Biochemist: A tryptophan sits on one strand of our site, with a helix nearby. The target is a peptidase C39 domain-containing protein from Pedobacter cryoconitis, and the binder is a nanobody.

The target sequence: MYKNATPLPYPFYKQQQDNECALSCLKMVSEFYGKQITFEYLRELVQMDPEGISIYNVVKSLNLLNFKSLVVSATYFSLLEKAILPCIMLWKSNHYVVIYNITDGYVNFADPNTGLLMMDIKDFSGLYKDSEKEEWIILLEPRS

The starting nanobody, numbered sequentially rather than by an antibody scheme: EVQLVESGGGLVQAGGSLRLSCVASGIDYSIVYMAWYRQPPGNERDWVATIKGDRTDYADSVKGRFTVSRDNAKNTLYLQMNSLEPEDTATYYCWDKPLEIWGQGTLVTVSS

Predicted starting complex, target first:
Amino acid sequence: MYKNATPLPYPFYKQQQDNECALSCLKMVSEFYGKQITFEYLRELVQMDPEGISIYNVVKSLNLLNFKSLVVSATYFSLLEKAILPCIMLWKSNHYVVIYNITDGYVNFADPNTGLLMMDIKDFSGLYKDSEKEEWIILLEPRS
Amino acid sequence: EVQLVESGGGLVQAGGSLRLSCVASGIDYSIVYMAWYRQPPGNERDWVATIKGDRTDYADSVKGRFTVSRDNAKNTLYLQMNSLEPEDTATYYCWDKPLEIWGQGTLVTVSS
């Protein structure tokens, strides 16, 4: 499905541990805006729970990295075509990805576990719409 | 640290009105998906109202009397409480749904 398409280029950093997907997302969005940071620095910055990194800790970390943020429900995903990208999305599996482009019905996203991916919106929506748990999108932009 | 800060509580007579406010402190974060809860003296915390994007919802006991709203320019959540009754006496808390954090609360006392 998505493995047959070449995704758009984006800075990519694979997660170094299974519970560090959010660290990779923070690194990738920071690097997109020209902020060079290391995983070592992020591990010191970000408070981790035993089961990963909560939205609270992601938002707190974004603030410390000089971003302002806004969290919206994934039910508003279709409005992302008009939103500022990149953004970070939390999936039902407690997994964070970076969405960096939505064009012509295709989503380009960086999955810290897998790599850069391109998927049509219908297939991408199937990754989160069957969840009974609220899925969240973290919108962000640099503070001046 | 990230904090939700409520204000606007106080003593009011039955039939009166109050407007409570809630802001996120110590962070540049837009509040969008929020709820108000209240804890009457000696009781559990009860849901009062929710704002989720452009949708609002209310507990039956406050419907028609309370209005939740958000001022995006001030990044402030409000609870307008009208026609207050002694049963509305409680500590009122705002709660941010995505971050799962509570404010410290503001006390509302409604005298008969």
């Amino acid at each position: 499905m998505y493995k047959n398409a070449t995704p758009l280029p984006y800075p990519f950093y694979k997660q170094q541990q299974d519970n560090e997907c959010a660290l990779s997302c923070l690194k990738m969005v920071s690097e997109f805006y020209g902020k060079q940071i290391t995983f070592e620095y992020l591990r010191e910055l970000v408070q981790m729970d035993p089961e990963g990194i909560s939205i609270y800790n992601v938002v707190k970390s974004l603030n410390l990295l000089n971003f302002k943020s806004l969290v919206v429900s994934a039910t508003y995903f279709s409005l992302l075509e008009k939103a500022i990208l990149p953004c970070i999305m939390l999936w039902k599996s407690n997994h964070y990805v970076v969405i960096y482009n939505i064009t012509d019905g295709y989503v380009n996203f960086a999955d810290p576990n897998t790599g850069l991916l391109m998927m049509d919106i219908k297939d991408f929506s199937g990754l989160y719409k069957d969840s009974e748990k609220e899925e969240w999108i973290i919108l962000l932009e640099p503070r001046s | 640290e990230v904090q939700l800060v409520e204000s606007g509580g106080g003593l009011v007579q039955a039939g009166g009105s109050l407007r409570l406010s809630c802001v996120a402190s110590g962070i540049d974060y837009s509040i969008v998906y929020m709820a108000w809860y209240r804890q009457p003296p000696g009781n559990e915390r009860d849901w009062v109202a929710t704002i989720k994007g452009d949708r609002t919802d209310y507990a039956d006991s406050v419907k028609g009397r309370f209005t939740v709203s958000r001022d995006n320019a001030k990044n402030t959540l409000y609870l307008q409480m009208n026609s207050l009754e002694p049963e509305d006496t409680a500590t009122y808390y705002c709660w941010d749904k995505p971050l799962e954090i509570w404010g410290q609360g503001t006390l509302v006392t409604v005298s008969s």

Structural biologist: The structures and binding effects are all computed, not measured, and may be mistaken. Each round alters the template, meaning the best design so far.

Biochemist: Is serine in place of Ile101 deleterious to binding?

Structural biologist: Yes, it is predicted to be highly deleterious. This CDR3 isoleucine rests against Tyr56 on the target's helix. The variant has no reliable pose, perhaps because small, polar serine cannot cover that ring.

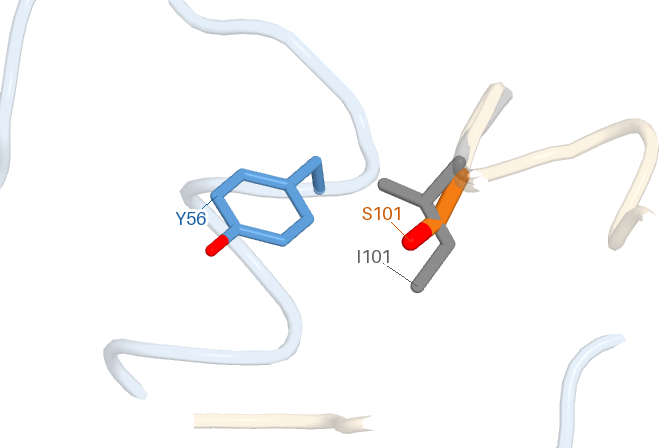
Serine in place of Ile101, overlaid on the template's pose by target Tyr56, with the old side chain gray, the new orange and the target blue. Throughout, dashed lines are the polar contacts of just the one model drawn; the text follows the consensus of the predictions, so the two can differ.

Biochemist: Would asparagine in place of Tyr33 help or hurt?

Structural biologist: It is predicted to help, and joins the template. In CDR1, tyrosine lies against target Val72, Ser73 and Trp136, hydrogen-bonding to the Ser73 backbone. Asparagine keeps Trp136 and bonds to the Val71 backbone instead, which may suit its shorter reach.

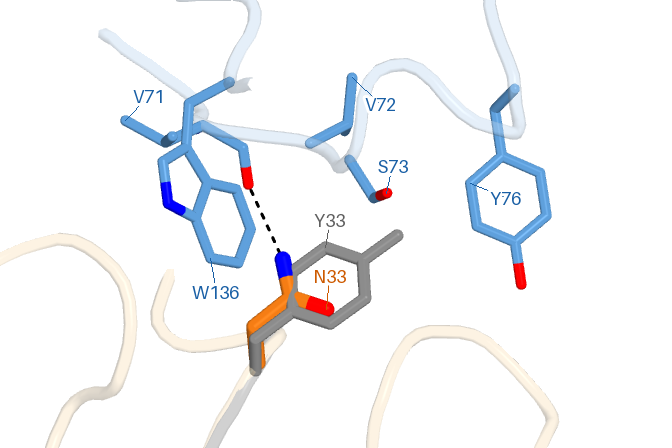
Asparagine in place of Tyr33, with target Val71, Ser73 and Trp136.

Biochemist: So if I introduce proline in place of Asp28, does binding go down?

Structural biologist: Yes, predicted binding drops sharply. This CDR1 aspartate forms a salt bridge with target Arg143, while its backbone hydrogen-bonds to Asn63 and Ser69. Proline lacks an amide hydrogen and constrains the backbone, which could disrupt that pairing, though its pose is uncertain.

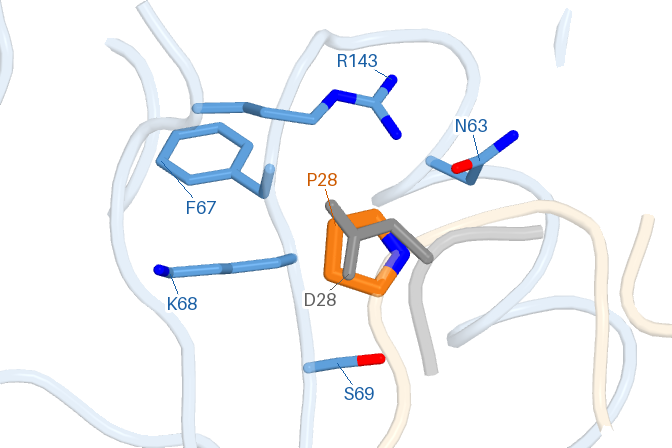
Proline in place of Asp28, overlaid on the template's pose by target Asn63, Ser69 and Arg143.

Biochemist: Does affinity improve with serines in place of Tyr29 and Ile101?

Structural biologist: No, predicted affinity falls steeply, and no dependable pose emerges. CDR1's Tyr29 covers target Val59 and Val71, and Ile101 meets target Tyr56. Serine at 101 is very damaging alone, so Tyr29's share is unclear.

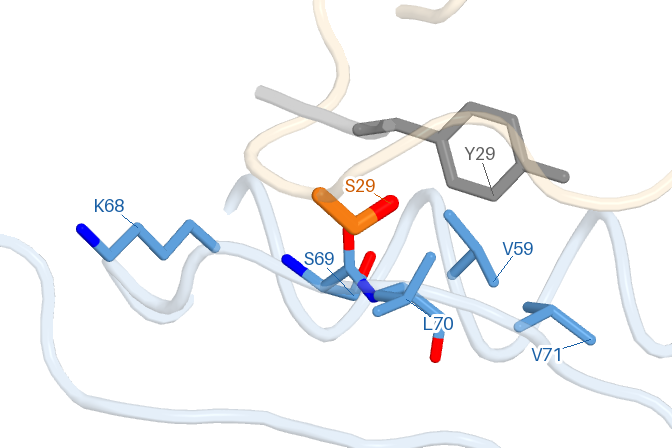
Serine in place of Tyr29, overlaid on the template's pose by target Val59 and Val71.

Biochemist: Will it bind worse with glutamate in place of Tyr29 and lysine in place of Ser30?

Structural biologist: Yes, far worse in the prediction, with no settled pose. Ser30 pairs backbone to backbone with target Ser69 and touches Leu70, beside the valines under the binder's Tyr29. Charges probably suit this greasy patch poorly, but either substitution could be responsible.

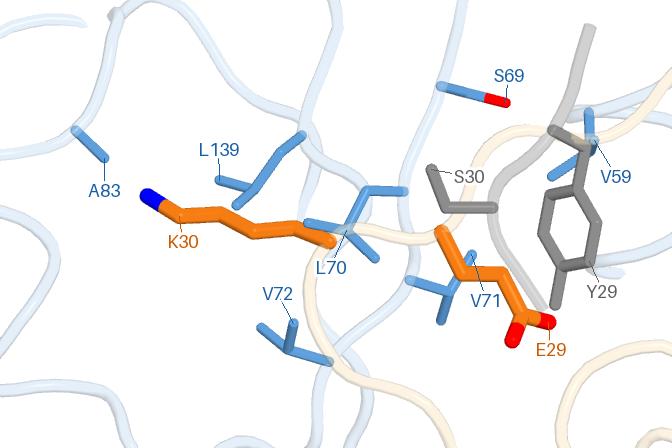
Glutamate and lysine in place of Tyr29 and Ser30, overlaid on the template's pose by target Val59, Leu70 and Val71.

Biochemist: Compared with the template, does binding improve with isoleucine in place of Ser30 and tryptophan in place of Met34?

Structural biologist: No, modelled binding declines greatly, and the pose is unreliable. Branched isoleucine might disturb the pairing with target Ser69. Met34, also in CDR1, makes no lasting target contact, so tryptophan might instead strain the nanobody's fold.

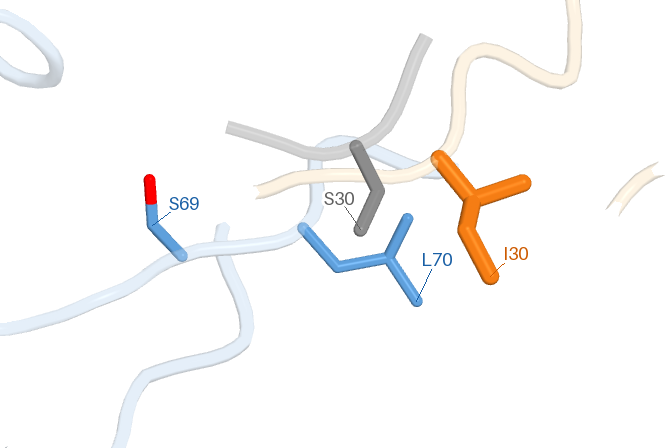
Isoleucine in place of Ser30, with target Ser69 and Leu70.

Biochemist: Is histidine in place of Ser30 deleterious?

Structural biologist: Yes, severely so in the prediction. Changing this serine alone leaves no trustworthy pose. I infer that its close approach to target Ser69 and Leu70 allows little room for a ring.

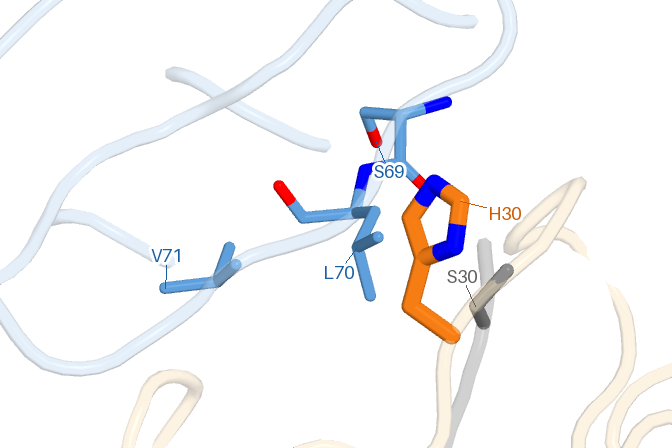
Histidine in place of Ser30, overlaid on the template's pose by target Ser69, Leu70 and Val71.

Biochemist: Would tryptophan in place of Asn33 help or hurt?

Structural biologist: It is expected to hurt badly. Tryptophan still touches target Trp136 and reaches Glu134, but loses the hydrogen bond to Val71. Extra bulk apparently cannot replace a bond to the strand's backbone.

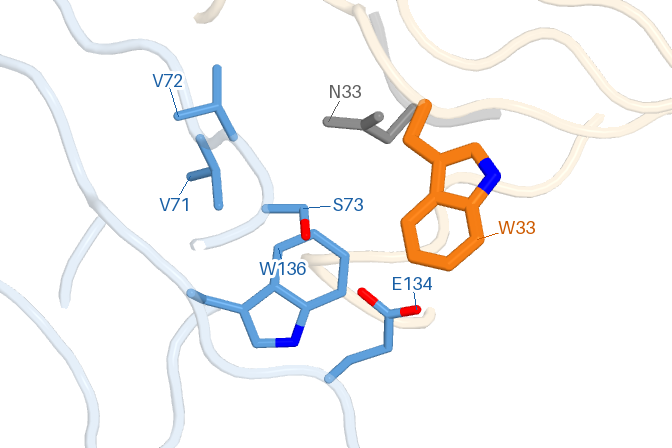
Tryptophan in place of Asn33, with target Val71, Glu134 and Trp136.

Biochemist: If I put leucine in place of Lys97, does binding go down?

Structural biologist: No, predicted binding goes up, and leucine is carried forward. In the template this CDR3 lysine only grazes target Glu134. Leucine settles against Trp136, plausibly a better match for a nonpolar side chain.

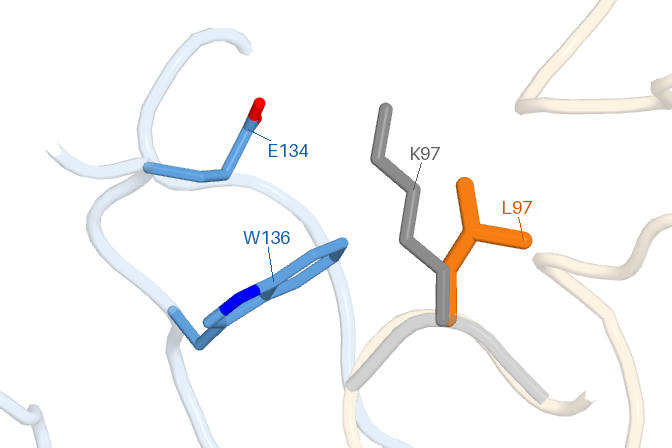
Leucine in place of Lys97, with target Glu134 and Trp136.

Biochemist: Does affinity improve with glycine in place of Ser30 and valine in place of Pro98?

Structural biologist: No, computed affinity drops heavily, with no clear pose. CDR3's Pro98 nestles against target Val71 and Trp136, while Ser30 pairs with target Ser69. Both substitutions could loosen their loops, and their effects cannot be separated.

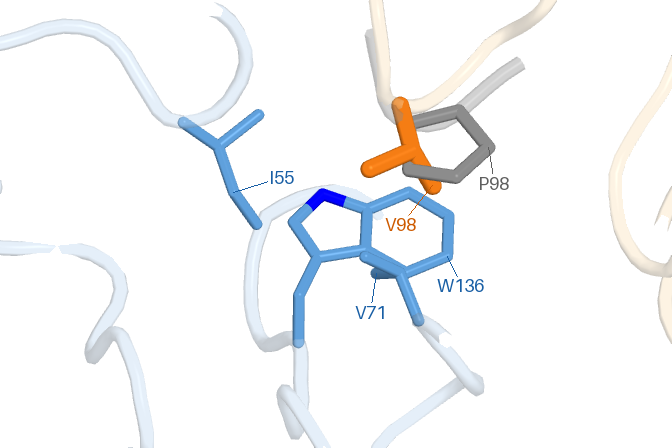
Valine in place of Pro98, with target Ile55, Val71 and Trp136.

Biochemist: Will the variant with asparagine in place of Asp28 bind worse?

Structural biologist: Yes, it is predicted to bind worse. The backbone bonds to target Asn63 and Ser69 survive, as does packing against Lys68 and Arg143. The salt bridge disappears, suggesting that the charge itself matters.

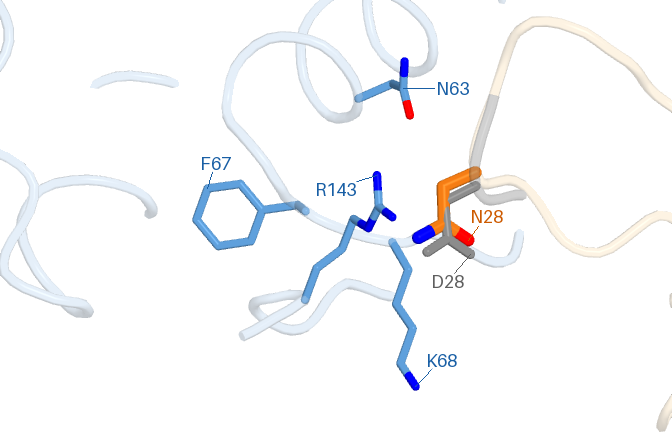
Asparagine in place of Asp28, with target Asn63, Lys68 and Arg143.

Biochemist: Against the template, does binding improve with histidine in place of Asn33 and leucine in place of Ile101?

Structural biologist: Yes, predicted binding improves, and both enter the template. Histidine moves the hydrogen bond from the backbone of target Val71 to that of Ser73, keeps Trp136, and adds packing against Val72, Ser73 and Tyr76. Leucine still meets target Tyr56, and the binder's Tyr29 gains target Leu70. Histidine's broader contact may contribute, but neither substitution is tested alone.

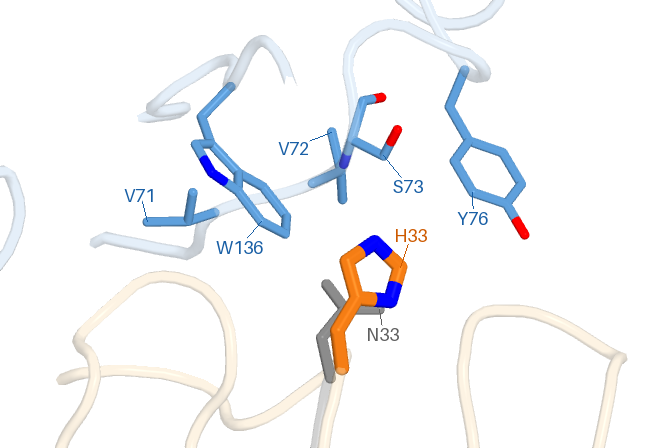
Histidine in place of Asn33, with target Val72, Ser73, Tyr76 and Trp136.

Biochemist: Is methionine in place of Asp28 deleterious?

Structural biologist: Yes, deleterious as modelled. Like asparagine, it preserves the backbone bonds and packing but forfeits the salt bridge to target Arg143, again pointing to charge.

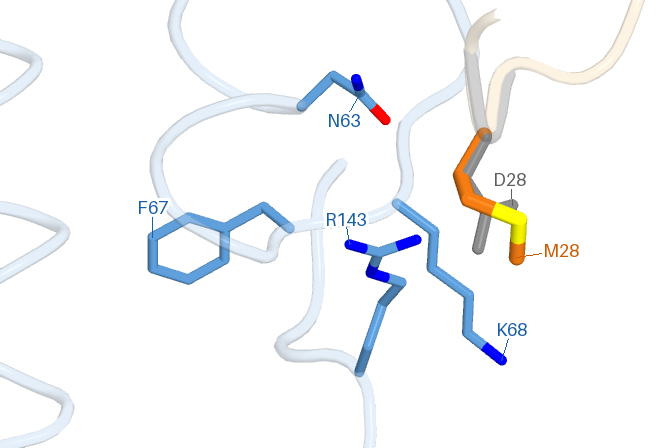
Methionine in place of Asp28, with target Asn63, Lys68 and Arg143.

Biochemist: Would lysine in place of Val32, with histidine in place of Gly53, help or hurt?

Structural biologist: They are predicted to hurt greatly, leaving no credible pose. CDR1's Val32 leans on target Leu70, and CDR2's Gly53 just brushes target Tyr76. A charge beside the leucine or crowding near the tyrosine could be to blame.

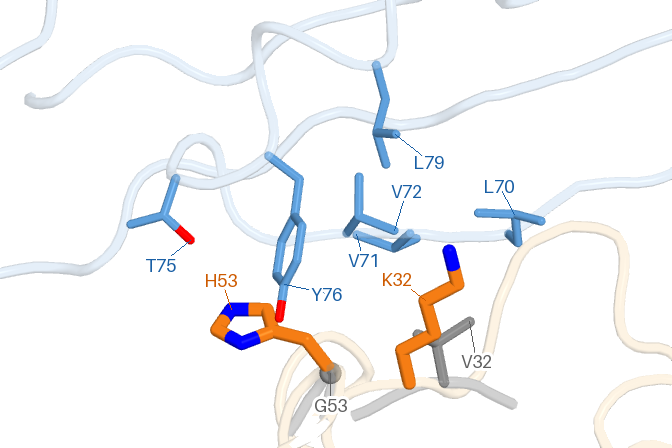
Lysine and histidine in place of Val32 and Gly53, overlaid on the template's pose by target Leu70 and Tyr76.

Biochemist: If I introduce asparagine in place of His33 and phenylalanine in place of Leu99, does binding go down?

Structural biologist: Yes, predicted binding drops a long way. Asparagine returns to target Val71, giving up Val72, Ser73 and Tyr76. Phenylalanine, in CDR3, touches target Ile55, Tyr56 and Val59, as leucine does. Elsewhere, binder Asp28 loses target Lys68 and Ser69, and binder Tyr29 loses target Val59, despite new CDR2 contacts with Glu134 and Tyr76. The larger ring may displace CDR1, though its effect is not isolated.

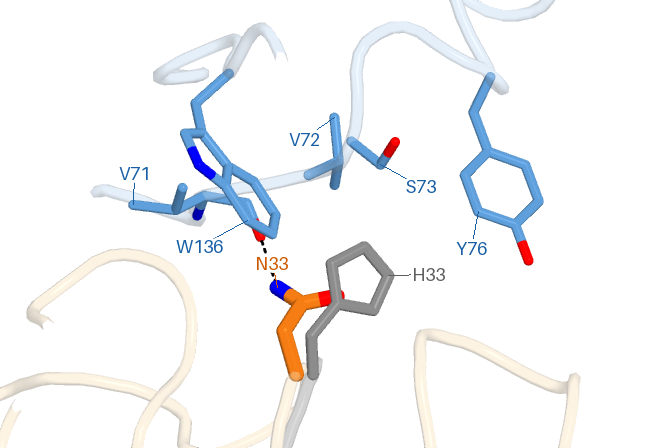
Asparagine in place of His33, with target Val71, Ser73, Tyr76 and Trp136.

Biochemist: Which design is best overall?

Structural biologist: The one carrying His33, Leu97 and Leu101, which has a confidently modelled interface and is predicted to bind far better than the start.

Its sequence: EVQLVESGGGLVQAGGSLRLSCVASGIDYSIVHMAWYRQPPGNERDWVATIKGDRTDYADSVKGRFTVSRDNAKNTLYLQMNSLEPEDTATYYCWDLPLELWGQGTLVTVSS

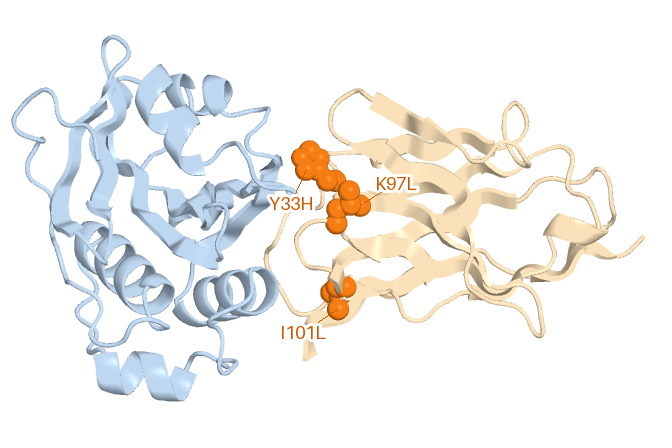
The final complex, with the target pale blue, the binder pale orange and side chains that differ from the start as orange spheres.

Biochemist: What does this target want from a binder?

Structural biologist: The predictions favor a CDR1 whose backbone pairs with target Ser69, with aspartate at 28 facing target Arg143 and serine at 30. Position 33 does best with a modest side chain that hydrogen-bonds to the strand's backbone. Binder Tyr29, Val32 and Pro98 cover the hydrophobic strand surface, while aliphatic residues at 27, 99 and 101 meet the helix. Leucine is favored over lysine at 97, though its contact with target Trp136 is not evident in the final complex.

They argue against proline or a neutral residue at 28, bulk at 30, tryptophan at 33 and serine at 101. More tentatively, since the evidence comes from paired substitutions, they disfavor phenylalanine at 99 and charges facing target Leu70 and Val71.